Side-chain substitutions in a minibinder for a Micromonosporaceae carrier domain

The surface that the binder covered was a patch of helices and adjoining loops on a carrier domain-containing protein from Micromonosporaceae. Leucines and a tryptophan gave it a nonpolar center, bordered by charged side chains. All structures here were modeled, and all binding outcomes were predicted from them rather than measured.

Target sequence: MERAELRRRVATLIAQATDGAVPANAALAGAEPLHDLGLDSLGWLRLIDAVEAAHEVDLDLGGTDLRRITVEHIVDMLANPPQP

Starting binder, 65 residues: PSLEEIIEEIMKKFERLIKKAIIIIESFSGDGEFDEEVVIEIMNEVRKMMIRIMIKLIKEALEEQ

The predicted pose of the binder on its target:
């Protein structure tokens, strides 16, 4: 899967997890932490669930500061998934 | 798959989900103060996700028969 398509899919999932409060086009900009765009705790939980279901992965959040995570970080995790 | 294998997979997925919920709660607690309403909302969503996981895995196991 091309990285640009992966980024678009992640941005769509973000918009869905927040019921549009973080629009897909804002997420696609990719430069700002998702927290600064308005992704709250519940939105994060829903986003992780949606990403893991859509891509059949188990994201490892250990040692991760979610307040600094951008769309690119999520795309990187999906492009290089953690080993089982 | 055996019933024991199904239960083991369910328990593994629950453990991972709970760990992620804890990380999320801790990441957004600020100076270590938890907003009780946020924690309750998160844990209620976790409960719904756990039920969905059980149903999905049980359905998949039944379809392999």
């Amino acid at each position: 899967m091309e990285r640009a398509e992966l980024r678009r899919r992640v941005a769509t999932l973000i918009a869905q997890a927040t019921d549009g409060a973080v629009p897909a086009n804002a997420a696609l900009a990719g430069a700002e932490p998702l927290h600064d765009l308005g992704l709250d705790s519940l939105g994060w939980l829903r986003l992780i669930d949606a990403v893991e279901a859509a891509h059949e992965v188990d994201l490892d959040l250990g040692g991760t500061d979610l307040r600094r995570i951008t769309v690119e970080h999520i795309v990187d995790m999906l492009a290089n998934p953690p080993q089982p | 798959p055996s019933l024991e294998e199904i239960i083991e997979e369910i328990m593994k997925k629950f453990e991972r989900l709970i760990k992620k919920a804890i990380i999320i709660i801790e990441s957004f607690s600020g100076d270590g103060e938890f907003d009780e309403e946020v924690v309750i909302e998160i844990m209620n969503e976790v409960r719904k996700m756990m039920i969905r996981i059980m149903i999905k895995l049980i359905k998949e196991a039944l379809e392999e028969q």

In the starting complex, the binder's first helix laid Ile23, Ile24, Ser27 and Phe28 over a target patch that included Trp44, Leu61 and Leu66, while its Arg16 and Lys20 paired with target carboxylates. The second helix crossed target Leu42 and Leu45, and its Glu45 and Arg52 formed salt bridges with target Arg46 and Asp49, respectively. Each design was made from the running best and compared with it. All substitutions were in the binder.

In the computational screen, F34L+I40R was predicted to leave binding essentially unchanged. Neither the loop residue Phe34 nor Ile40, in the second helix, had held a steady contact with the target. Leu34 only grazed target Ser41 and Arg40 found no partner, so the starting design remained the running best.

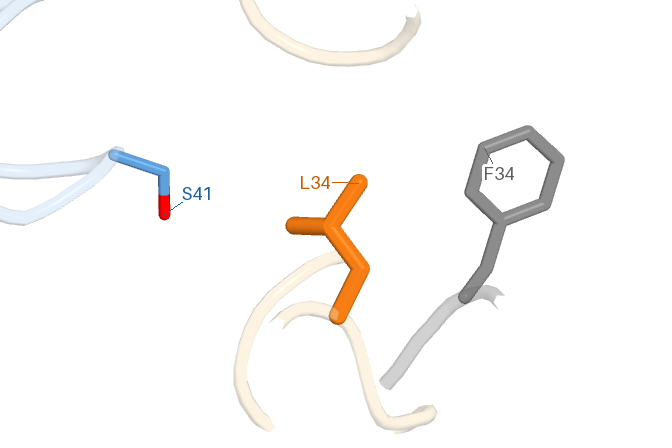
F34L beside target Ser41, with the old binder laid onto the new pose, the old side chain in gray, the new one in orange and target residues in blue. Each close-up shows one of several predicted models, with close polar atoms joined by dashes; the discussion ignores those that don't recur across predictions.

The S27G design was assessed next, and the predicted effect was inconsequential. Glycine gave up the packing of Ser27 against target Leu66 but kept the hydrogen bond to target Arg67, which used the binder's backbone. The serine side chain therefore seemed dispensable, although the substitution was not adopted.

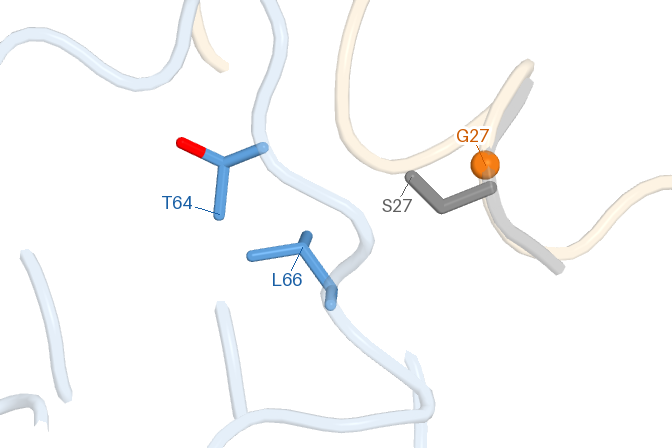
S27G with target Thr64 and Leu66.

Between the running best and I24V, the better predicted binder was the variant. In the first helix, Ile24 had pressed against target Ser41, Trp44, Leu45, Ile48 and Leu66. Valine, one carbon smaller, kept only Ser41, Leu45 and Leu66. Meanwhile binder Lys20 gained packing on target Ile48, and binder Arg16 reached target Glu52 and the backbone of Val57. A smaller side chain may have let the helix settle more comfortably. This design became the running best.

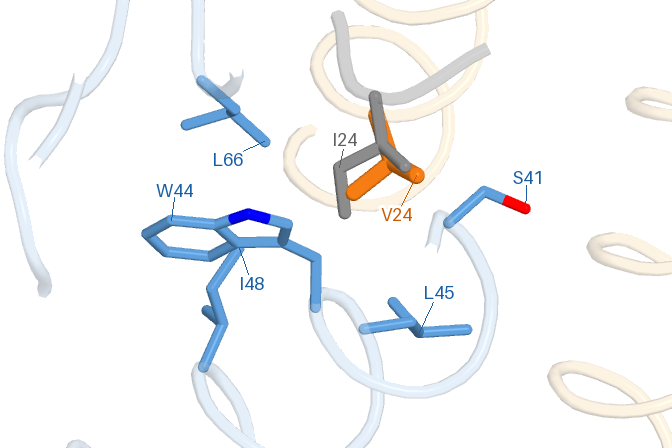
I24V among target Ser41, Trp44, Leu45, Ile48 and Leu66.

The L17F+V46I design was predicted to bind far more loosely than the running best. Binder Leu17 and Val46, one on each helix, had both just brushed target Leu45. Phe17 packed against target Leu45 and Asp49, Ile46 made no steady contact, and binder Arg16 lost its links to target Glu52 and Val57. The added bulk may have displaced the first helix, but neither substitution could be blamed alone. The pair was discarded.

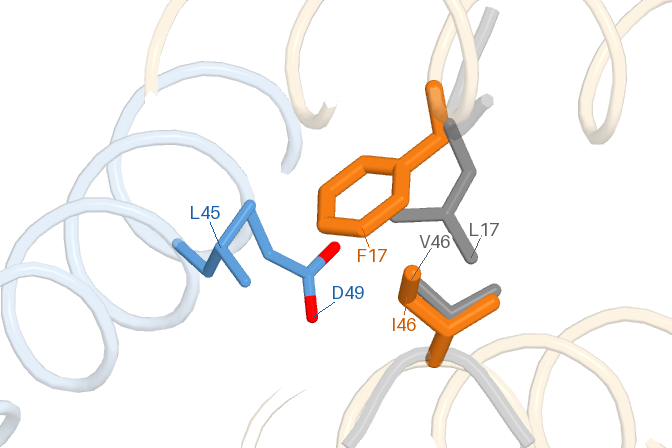
L17F+V46I with target Leu45 and Asp49.

I40E was predicted to leave binding about where it was. Like isoleucine and arginine before it, glutamate at this position made no steady contact, suggesting that its charge mattered little to the target. The running best was unchanged.

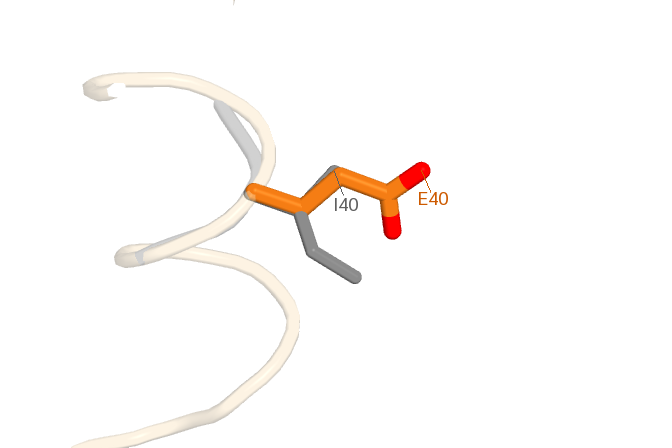
I40E, with no target residue close enough to be drawn.

For L17F+K20P, the computed verdict was strongly detrimental. Binder Lys20 had formed salt bridges with target Glu52 and Asp58, hydrogen-bonded to the backbone of Leu59, and packed on Ile48 and Leu61. Proline kept only the Ile48 contact, and Phe17 scarcely reached target Asp49. Proline has no charge and tends to disrupt helices, which could explain the loss, though Phe17 may have contributed. Neither was kept.

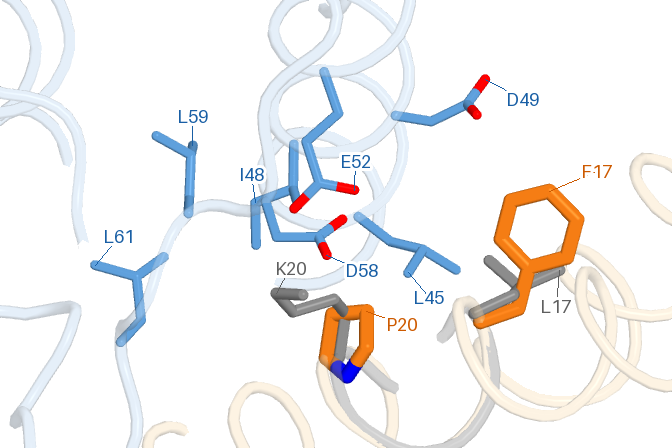
L17F+K20P with target Leu45, Ile48, Asp49, Glu52, Asp58, Leu59 and Leu61.

Of the running best and L17I+E41D, the predictions favored the running best. Ile17 lost the light contact that leucine had made with target Leu45. In the second helix, Glu41 had packed on target Leu42 and hydrogen-bonded to target Ser41, albeit near the like charge of Asp40. The shorter aspartate only skimmed Leu42. Either loss of reach might have mattered, and the pair was set aside.

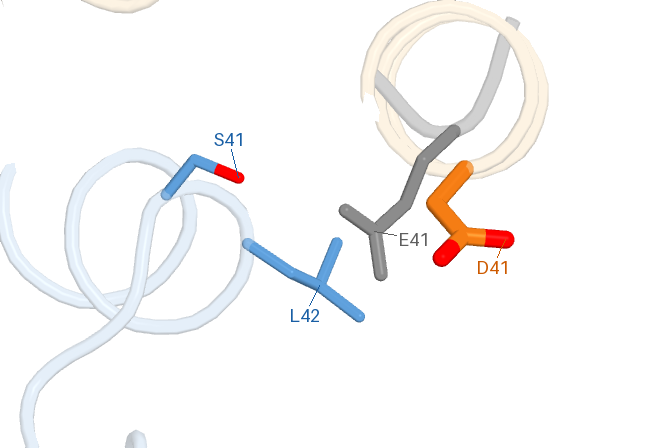
E41D with target Ser41 and Leu42.

V38M+M49I was predicted to bind more tightly than the running best. Both positions lay in the second helix. Met38 packed against target Ser41, which the shorter valine had hardly reached. Ile49 kept the contact with target Asp49 but gave up those that methionine had made with Leu45 and Arg46. Binder Glu41 also lost its hydrogen bond to target Ser41 and its unfavorable closeness to Asp40. Better packing or less repulsion could have helped, but the credit could not be divided. Both substitutions were carried forward.

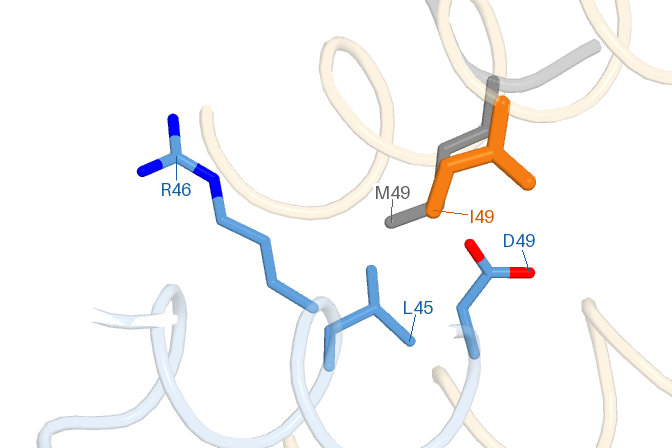
M49I with target Leu45, Arg46 and Asp49.

The screen predicted that E45I would greatly weaken binding. In the second helix, Glu45 had laid its carbon chain against target Leu42 and Leu45 while its carboxylate paired with target Arg46. Isoleucine preserved the leucine contacts but lost Arg46 entirely, and binder Met38 came away from target Ser41. Nonpolar packing apparently could not replace the salt bridge, and Glu45 stayed.

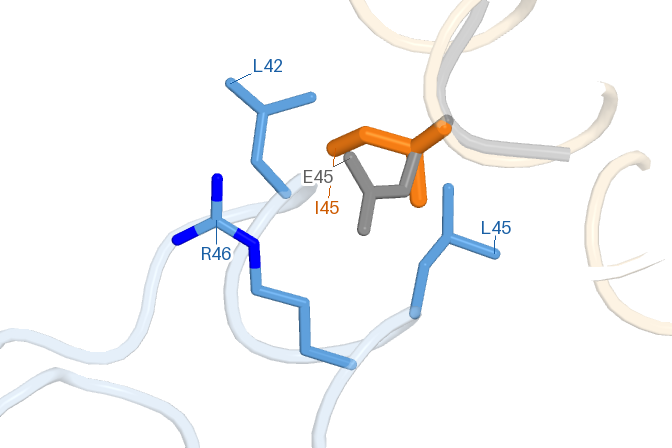
E45I with target Leu42, Leu45 and Arg46.

E45S was also judged detrimental in the predictions. Serine was short and uncharged, made no salt bridge, and only grazed target Leu42, Leu45 and Arg46. The penalty was smaller than for isoleucine despite the poorer packing, so the branched side chain may have carried a cost of its own. Glutamate was again retained.

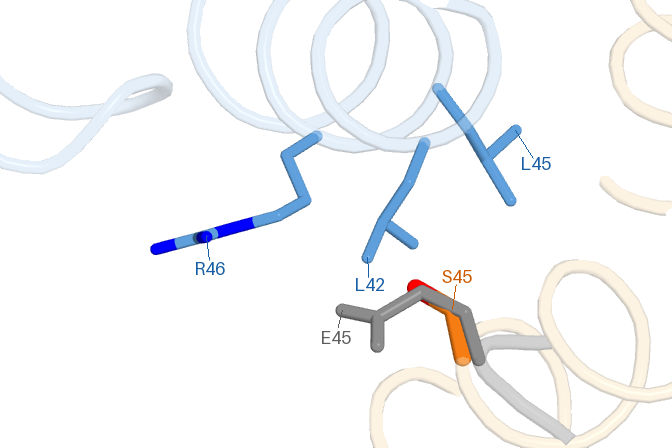
E45S with target Leu42, Leu45 and Arg46.

Between the running best and M43L, neither emerged as the better predicted binder. This exchange of nonpolar residues in the second helix involved no steady target contact before or after, and it was not adopted.

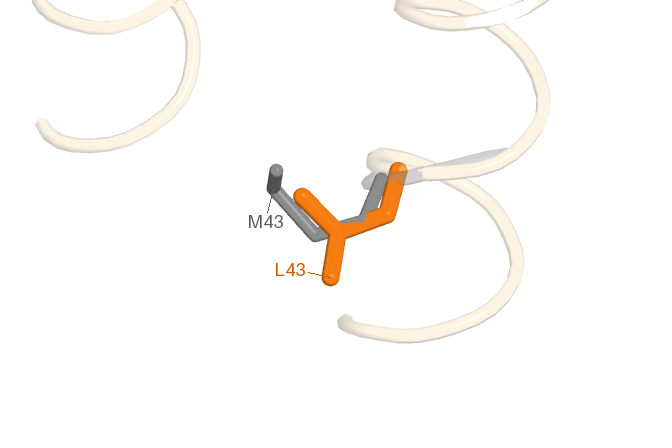
M43L, with no target residue near enough to be shown.

A21Y+E45M was expected to bind far more loosely than the running best. In the first helix, Tyr21 packed on target Leu45, which alanine had barely reached, while binder Ser27 lost its hydrogen bonds to the backbone of target Thr64 and Leu66. Met45 lay against target Leu45 and Arg46 but could form no salt bridge. That loss fitted the earlier results at position 45, although crowding by tyrosine may have added to it. The design was dropped.

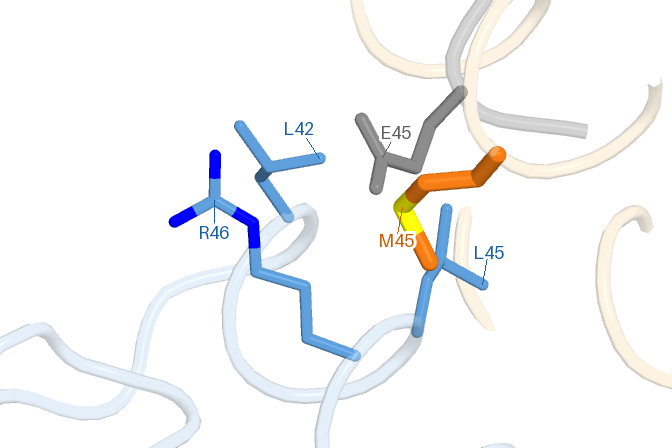
E45M with target Leu42, Leu45 and Arg46.

K20Y was predicted to weaken binding. Tyrosine packed on target Ile48, Glu52 and Leu61 and hydrogen-bonded to Glu52 and the backbone of Leu59, but both of the lysine's salt bridges were gone. New salt bridges from binder Lys13 and Arg16 did not make up the difference. As with proline, the result suggested that this acidic edge preferred a positive charge at position 20, and lysine stayed.

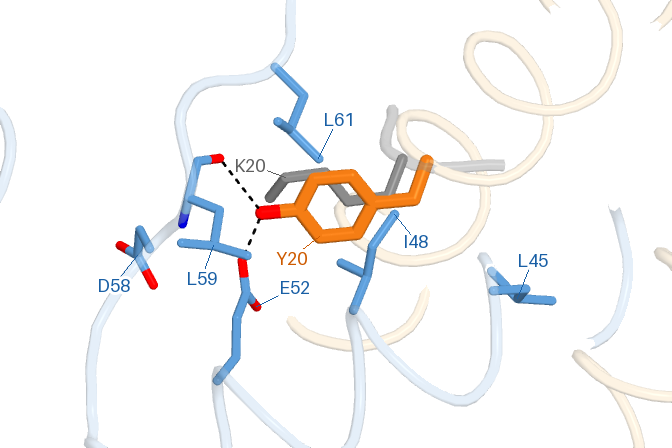
K20Y with target Leu45, Ile48, Glu52, Asp58, Leu59 and Leu61.

For R16Q, the computed verdict was beneficial. One helical turn from Lys20, binder Arg16 had packed on target Asp58 and formed a salt bridge with it. Glutamine kept the packing and made a neutral hydrogen bond instead. The contacts alone did not explain the gain, though a second positive charge may have been unnecessary with Lys20 already paired to Asp58. This design became the running best.

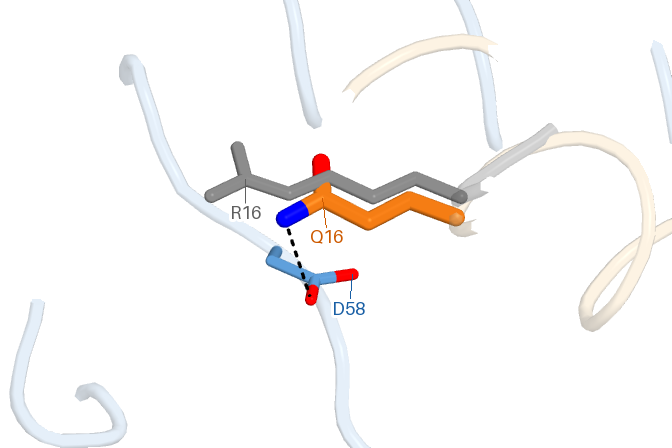
R16Q with target Asp58.

Of the running best and V24M, the better predicted binder was the running best. Methionine kept target Leu45 and Leu66 and traded Ser41 for Trp44, while binder Ser27 lost its hydrogen bonds to the backbone of target Thr64 and Leu66. Since valine had now outperformed two larger residues, space at this site was probably limited. Val24 was retained.

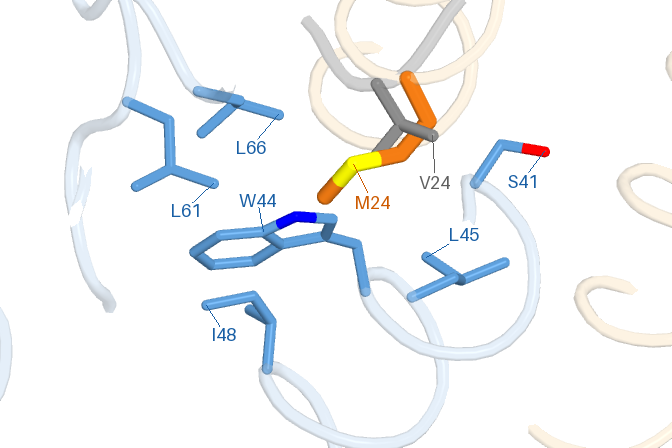
V24M among target Ser41, Trp44, Leu45, Ile48, Leu61 and Leu66.

E41K+M54I was predicted to bind on a par with the running best. Lys41 only brushed target Leu42, where glutamate had packed, and position 54, farther along the second helix, made no steady contact with either residue. The charge reversal was apparently tolerated in this pairing, but neither substitution was kept.

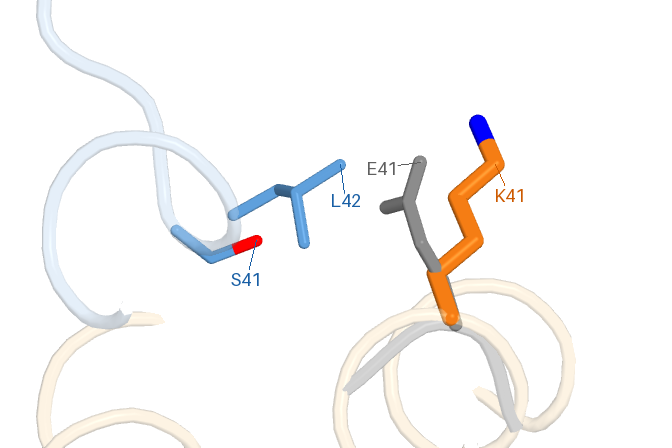
E41K with target Ser41 and Leu42.

The best design overall combined R16Q+I24V+V38M+M49I. It was predicted to bind far better than the starting design, and its interface was modeled with confidence.

Final binder: PSLEEIIEEIMKKFEQLIKKAIIVIESFSGDGEFDEEMVIEIMNEVRKIMIRIMIKLIKEALEEQ

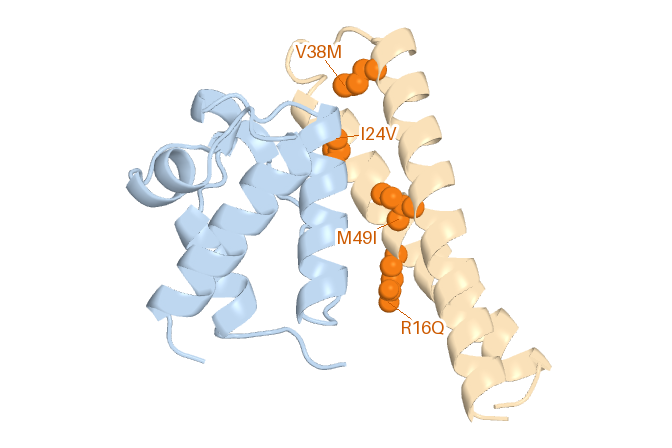
The whole final complex, with the target in pale blue, the binder in pale orange and the side chains that differ from the start as orange spheres.

Taken together, the predictions favored close nonpolar packing flanked by two charged anchors. Binder Lys20 supplied a long, positive side chain for target Glu52 and Asp58, and binder Glu45 a long, negative one for target Arg46. In the center, a compact valine was preferred at position 24, against target Leu45 and Leu66. Beside it, binder Ile23 covered target Leu61 and Leu66, and Phe28 lay against target His35, Trp44 and Arg67, although neither was varied. Neutral glutamine was favored over arginine at position 16, facing target Asp58, and Met38 and Ile49 were favored as a pair, facing target Ser41 and Asp49.

The changes to avoid were removal of either anchor's charge and enlargement of position 24. Aromatic residues at binder positions 17 and 21 also appeared unpromising, though they were tested only alongside other substitutions. The substitutions tried at positions 27, 34, 40, 43 and 54 made little predicted difference.